Edits to a minibinder against an acylphosphatase

The target is an acylphosphatase from Eubacteriales.

Target sequence: MEVIREHLVFTGRVQGVGFRYRASHLAGHYGVTGWIRNNYDGSVEAEMQGREEILDQIIQSLKQDSYIRIDWVTRDRMEPKPEERRFSVRY

Starting minibinder: QYPRLRIEINPDSPNVKALYLRAAEYYLRIARRFGLPELERAARRLLEITRTSDDLELMKRLFQEIQRVVRRYEREARRR

Predicted structure:
Amino acid sequence: MEVIREHLVFTGRVQGVGFRYRASHLAGHYGVTGWIRNNYDGSVEAEMQGREEILDQIIQSLKQDSYIRIDWVTRDRMEPKPEERRFSVRY
Amino acid sequence: QYPRLRIEINPDSPNVKALYLRAAEYYLRIARRFGLPELERAARRLLEITRTSDDLELMKRLFQEIQRVVRRYEREARRR
Repeated sequence: MEVIREHLVFTGRVQGVGFRYRASHLAGHYGVTGWIRNNYDGSVEAEMQGREEILDQIIQSLKQDSYIRIDWVTRDRMEPKPEERRFSVRY
Repeated sequence: QYPRLRIEINPDSPNVKALYLRAAEYYLRIARRFGLPELERAARRLLEITRTSDDLELMKRLFQEIQRVVRRYEREARRR
């Protein structure tokens, strides 16, 4: 029900496996806004904004992919950005 | 500075013992820095088991206890 914003860091086999593109597709489908990028340390970092149960669904979908292996996720609540309208890949 | 309290670990990861050790060390550091005694106690328990045992199911249960403690602190923080 409530729209929230989370900062997320994913560790595991998460780069070079289509993670960012799959996450962007799911975000677009559900109207989730934010951004995602690869970090130098091999992790994937994102901010995702939407209803909490939808964010949970996206993360579960990513966990079930056959080429992606998420070993560790941090999830931290942060201040929403109510004017944000898109989900983008950052470099 | 910004506490990152919610961690999810894949219990089927090939290096899961190392992940539990790293989580225990992280939560202990955060608990000491921010004065969270229930989290400190739970983190110490997991740390001890990861250093002295290969009982992965016990590590999983102890990590789940940390997660219950974390959810409780998160609820308290939202009331502010």

Plausible as they may look, all structures and binding effects here are computed, not measured.

Q: The starting design is the first template, meaning the best design so far. Its strand residue Glu8 forms salt bridges with the target's Lys63 and Arg75 and a backbone hydrogen bond with Val73. What does Glu8Asp do?

A: Predicted affinity decreases sharply. The backbone bond survives, but the salt bridges go, as does a hydrogen bond from binder Asn10 to the backbone of target Ile70. Aspartate keeps the charge but is one carbon shorter, and probably cannot reach its partners.

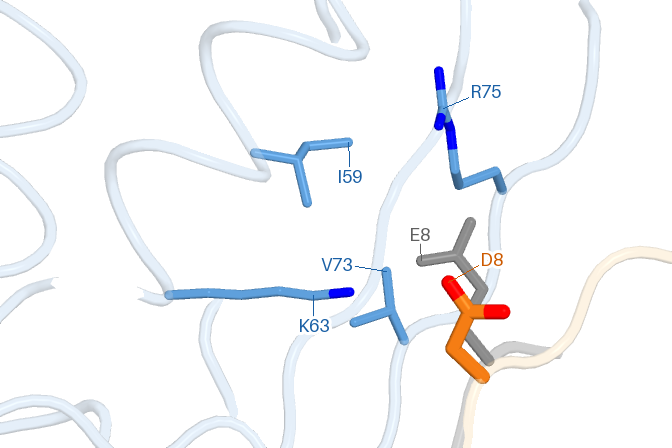
Glu8Asp near target Lys63, Val73 and Arg75, with the old side chain gray, the new one orange and target residues blue. Here and below, any dashes link polar atoms that lie close in one sampled model; the description keeps to bonds found in a majority of the models.

Q: Binder Ile7, on the strand, and Ala23, on the first helix, both rest against target Trp72. What happens when Ile7Arg and Ala23Thr accompany Glu8Asp?

A: The combination is computed to be highly unfavorable, and no reliable binding mode emerges. Polar groups beside the tryptophan may add to the cost of Glu8Asp, but their shares cannot be separated.

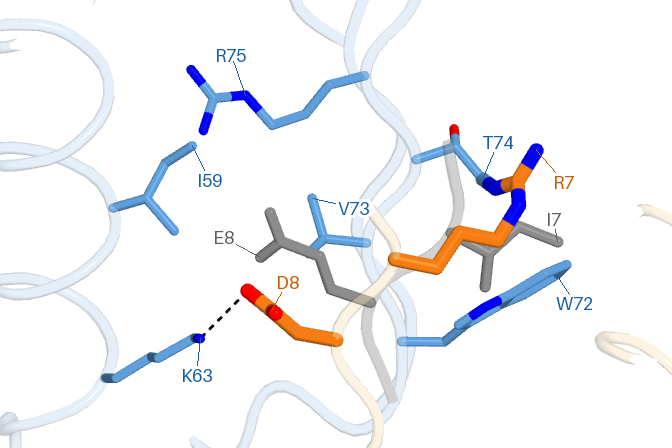
Glu8Asp and Ile7Arg with target Lys63, Trp72, Val73 and Arg75.

Q: Ser13, in a binder loop, touches target Asp71 and hydrogen-bonds to it. How does Ser13Val fare?

A: It is predicted to destabilize the complex greatly, leaving the binder's placement uncertain. Branched, nonpolar valine may be too bulky this close to the aspartate.

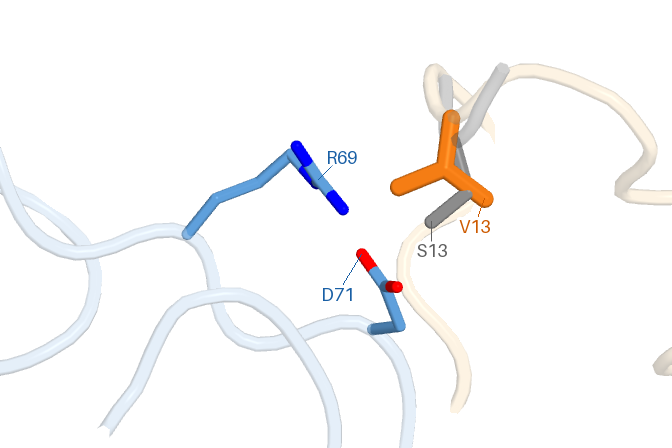
Ser13Val beside target Arg69 and Asp71.

Q: Met59, in the binder's third helix, has no lasting contact with the target. What is the effect of Met59Gln?

A: Predicted affinity is essentially unchanged, and the template stays. Gln59 also lies outside the interface, which probably explains the tolerance, although binder Glu8 now leans on target Val73.

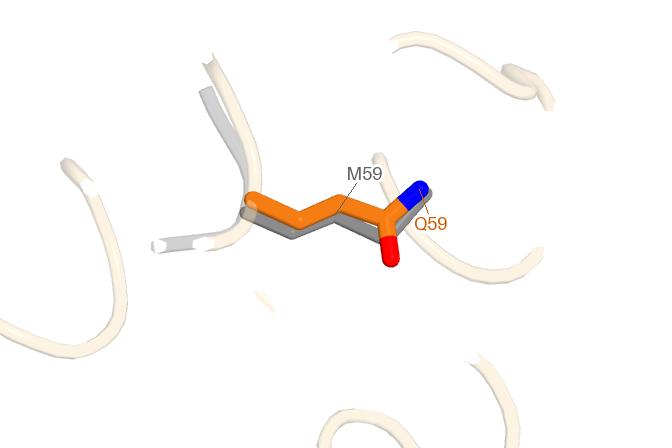
Met59Gln, with no target residue near enough to draw.

Q: Binder Ala23 presents its methyl group to target Trp72. What follows from Ala23Arg alone?

A: Predicted affinity decreases steeply, with no dependable model of the complex. A long, charged side chain probably cannot fit where the helix meets the indole ring.

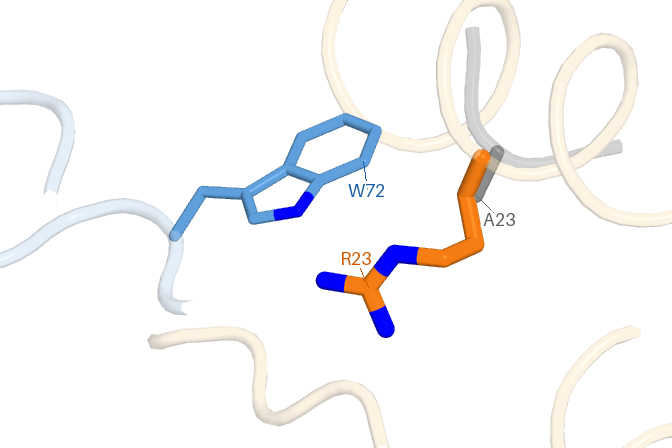
Ala23Arg next to target Trp72.

Q: Binder Ser13 offers its hydroxyl to target Asp71. What does Ser13Ala do?

A: The edit is computed to be favorable, and this mutant becomes the template. Ala13 still touches Asp71 without the hydrogen bond, and binder Glu8 gains contact with target Val73. Taken with the valine result, this suggests that small size matters more here than the hydroxyl.

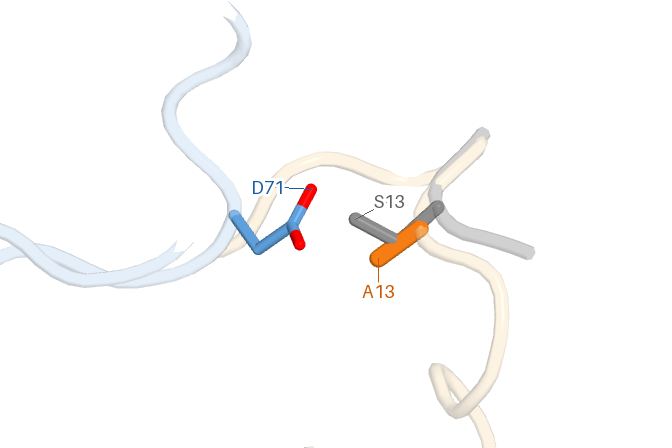
Ser13Ala beside target Asp71.

Q: In this template, binder Ala23 still lies against target Trp72. How does Ala23Val compare?

A: It is predicted to be strongly destabilizing, and the binder finds no convincing position. Valine is nonpolar, so crowding is a likelier cause than charge at this site. Its branching also suits a helix less well than alanine does.

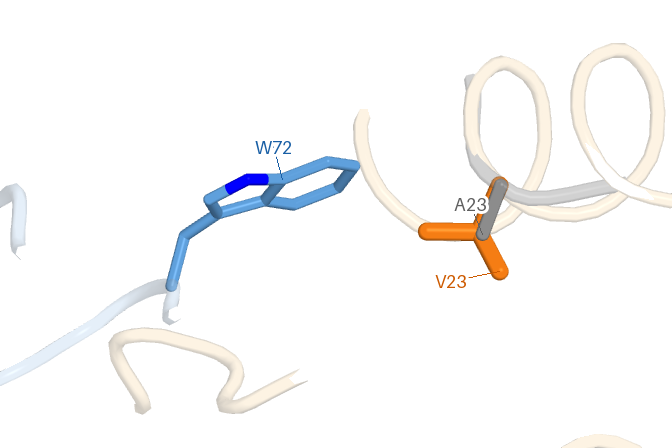
Ala23Val near target Trp72, with the mutant laid onto the template's pose.

Q: Binder Glu8 pairs with target Lys63 and Arg75 and sits against Val73. What comes of Glu8Tyr?

A: Predicted affinity decreases, though less than it did with aspartate. Tyr8 keeps the backbone bond and lies against target Lys63, Ile70 and Val73, but forms no salt bridge. The added packing seems to repay only part of the lost charge pairing.

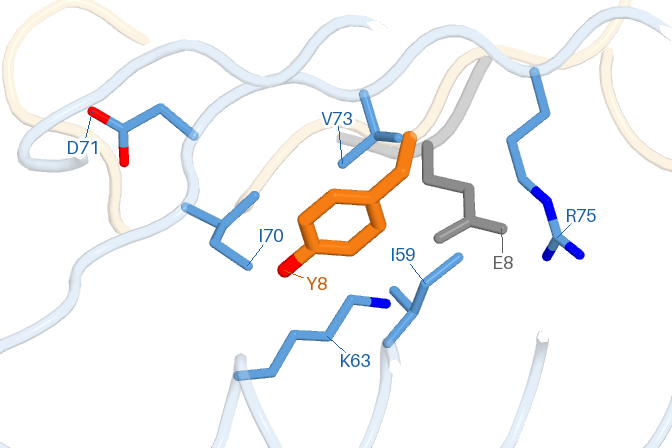
Glu8Tyr among target Lys63, Ile70, Val73 and Arg75.

Q: Ile9, on the binder's strand, contacts target Trp72. What does Ile9Ala do?

A: It is computed to be very unfavorable, and the docking becomes uncertain. A methyl group probably leaves a gap in the nonpolar surface that receives the tryptophan.

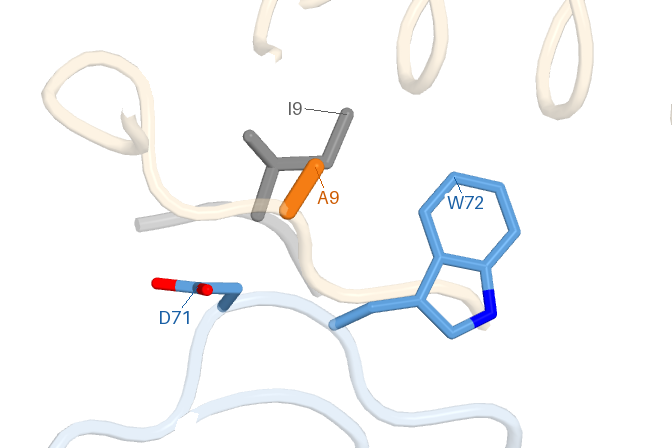
Ile9Ala near target Asp71 and Trp72.

Q: Binder Ile7 and Ile9 both meet target Trp72, while Arg78, in the third helix, lies near the like-charged target Arg77. How do Ile7Val, Ile9Pro and Arg78Val fare together?

A: Predicted affinity decreases greatly, and no trustworthy pose remains. Proline is a plausible cause because it disrupts strand hydrogen bonding, but this mutant does not isolate it.

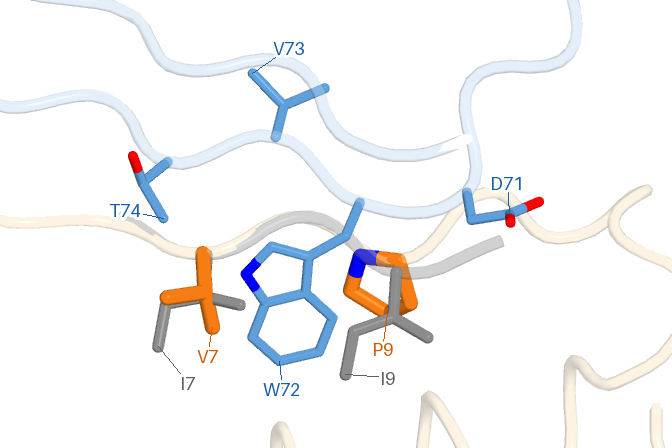
Ile7Val and Ile9Pro facing target Asp71 through Thr74.

Q: Binder Leu5, in the loop before the strand, rests on target Thr74 and Asp76, and Ile7 and Ile9 rest on Trp72. What about Leu5Phe, Ile7Tyr and Ile9Leu together?

A: The trio is predicted to destabilize the complex severely, with no clear binding mode. Larger rings and altered branching may spoil a close fit, though no single edit can be blamed.

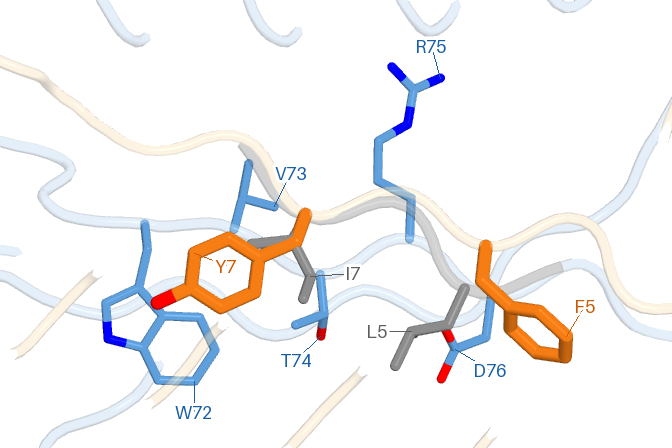
Ile7Tyr and Leu5Phe along target Trp72 through Asp76.

Q: Leu19, in the binder's first helix, touches target Asp71 and Trp72. What is the result of Leu19Lys?

A: The edit is computed to be unfavorable. Lys19 still meets Trp72 but loses Asp71, forming no salt bridge despite their opposite charges. Leucine's nonpolar bulk probably fills this spot better.

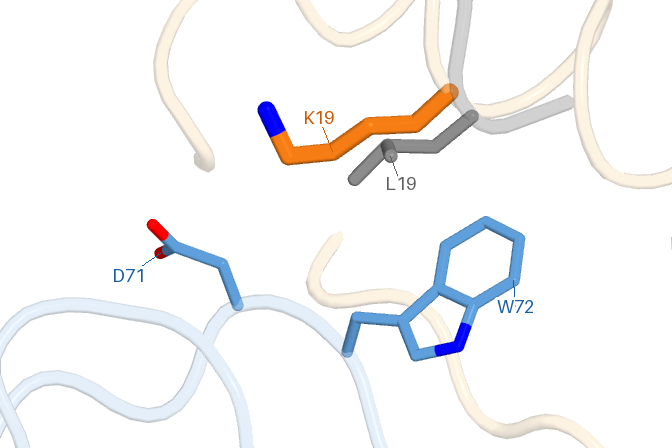
Leu19Lys beside target Asp71 and Trp72.

Q: In the current template, Arg4, in the binder's opening loop, lies against target Arg77. What does Arg4Ile do?

A: Predicted affinity increases markedly, making this mutant the template. Ile4 has no steady target contact, so new packing does not explain the gain. Removing a positive charge beside Arg77 may relieve repulsion.

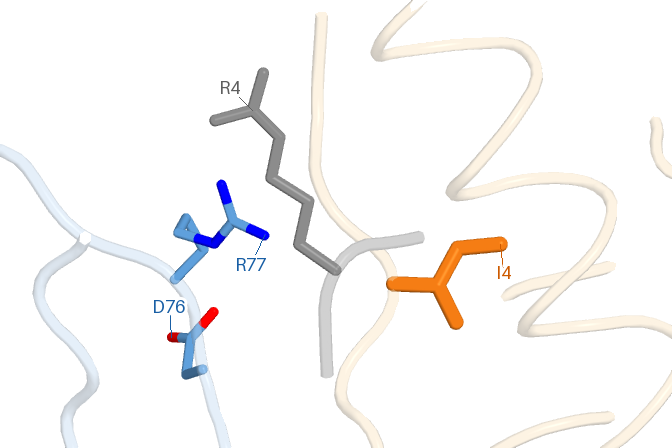
Arg4Ile near target Asp76 and Arg77.

Q: Binder Leu5 touches target Thr74 and Asp76. On the first helix, Arg22 touches target Trp72 and Tyr26 has no persistent partner. How do Leu5Ile, Arg22Lys and Tyr26Ile fare together?

A: They are predicted to stabilize the complex, and all three enter the template. Ile5 and Lys22 keep their predecessors' contacts, Ile26 now meets Trp72, and binder Pro3 reaches target Arg77. Fuller nonpolar cover of the tryptophan may help, but the credit belongs to the set.

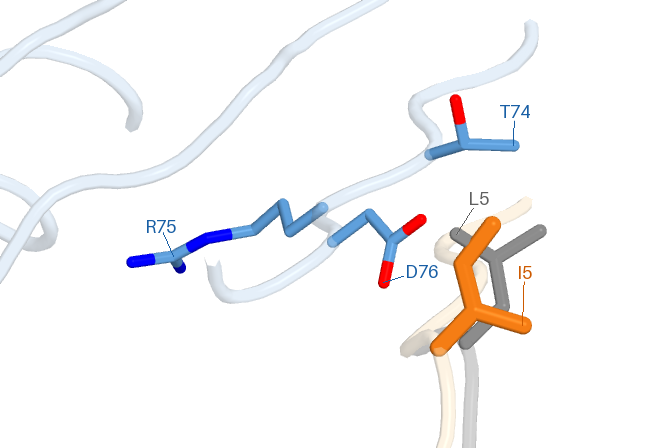
Leu5Ile beside target Thr74, Arg75 and Asp76.

Q: Binder Arg6, on the strand, forms salt bridges with target Glu52 and Asp56, and bonds backbone to backbone with the like-charged Arg75. Binder Ile9 and Lys22 touch target Trp72. What do Arg6Tyr, Ile9Val and Lys22Arg do together?

A: Predicted affinity holds about level, so the template is retained. Val9 and Arg22 still touch Trp72, and Tyr6 keeps the backbone bond and packing with Arg75 while shedding both the salt bridges and the repulsion. Elsewhere, binder Asn10 loses a hydrogen bond to target Asp71, binder Glu74 parts from target Glu52 and Arg77, and binder Arg71 nears target Arg75. Gains and losses may roughly cancel.

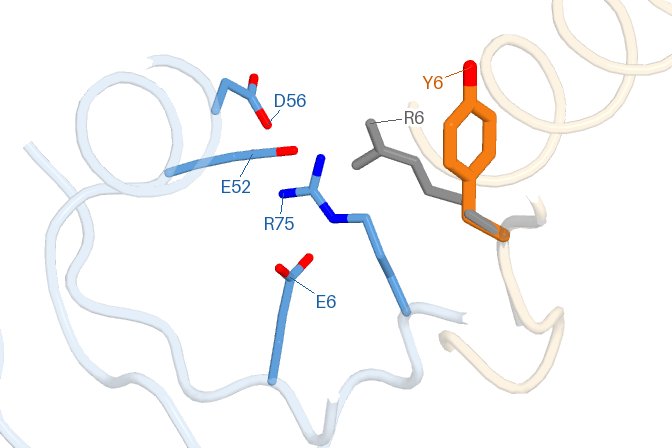
Arg6Tyr among target Glu6, Glu52, Asp56 and Arg75.

Q: Binder Ile9 remains against target Trp72. What happens with Ile9Ser?

A: A large decrease in affinity is predicted. Ser9 only grazes target Asp71 and Trp72, and binder Asn10 loses a hydrogen bond to Asp71. Together with the alanine and valine mutants, this suggests that the position needs nonpolar bulk.

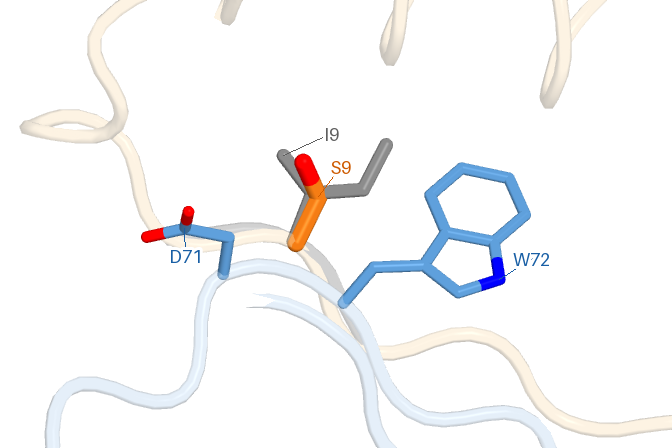
Ile9Ser near target Asp71 and Trp72.

The best design overall carries Arg4Ile, Leu5Ile, Ser13Ala, Arg22Lys and Tyr26Ile. Its interface is modelled with confidence, and its predicted affinity is far above that of the starting design.

Final sequence: QYPIIRIEINPDAPNVKALYLKAAEIYLRIARRFGLPELERAARRLLEITRTSDDLELMKRLFQEIQRVVRRYEREARRR

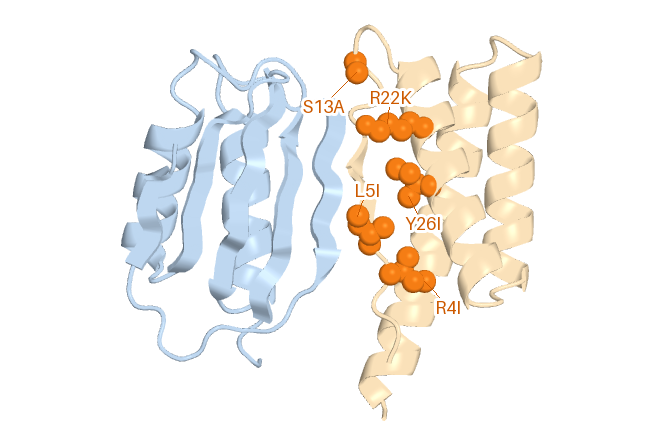
The final complex, with the target pale blue, the binder pale orange and side chains that differ from the start as orange spheres.

The predictions favor a binder strand that pairs with the target's backbone at Asp71, Val73 and Arg75, while binder positions 7, 9, 19, 22, 23 and 26 gather around target Trp72. The preferred surface has isoleucine at 7 and 9, leucine at 19 and a small alanine at 23. Isoleucine at 5 and 26 and lysine at 22 are supported only as a group. Glutamate at 8 supplies the charge and reach for target Lys63 and Arg75, alanine at 13 suits the spot beside target Asp71, and uncharged isoleucine at 4 is favored over arginine near target Arg77.

In the binder, the predictions argue against larger side chains at 13 or 23, alanine or serine at 9, lysine at 19, and shortening or neutralizing Glu8.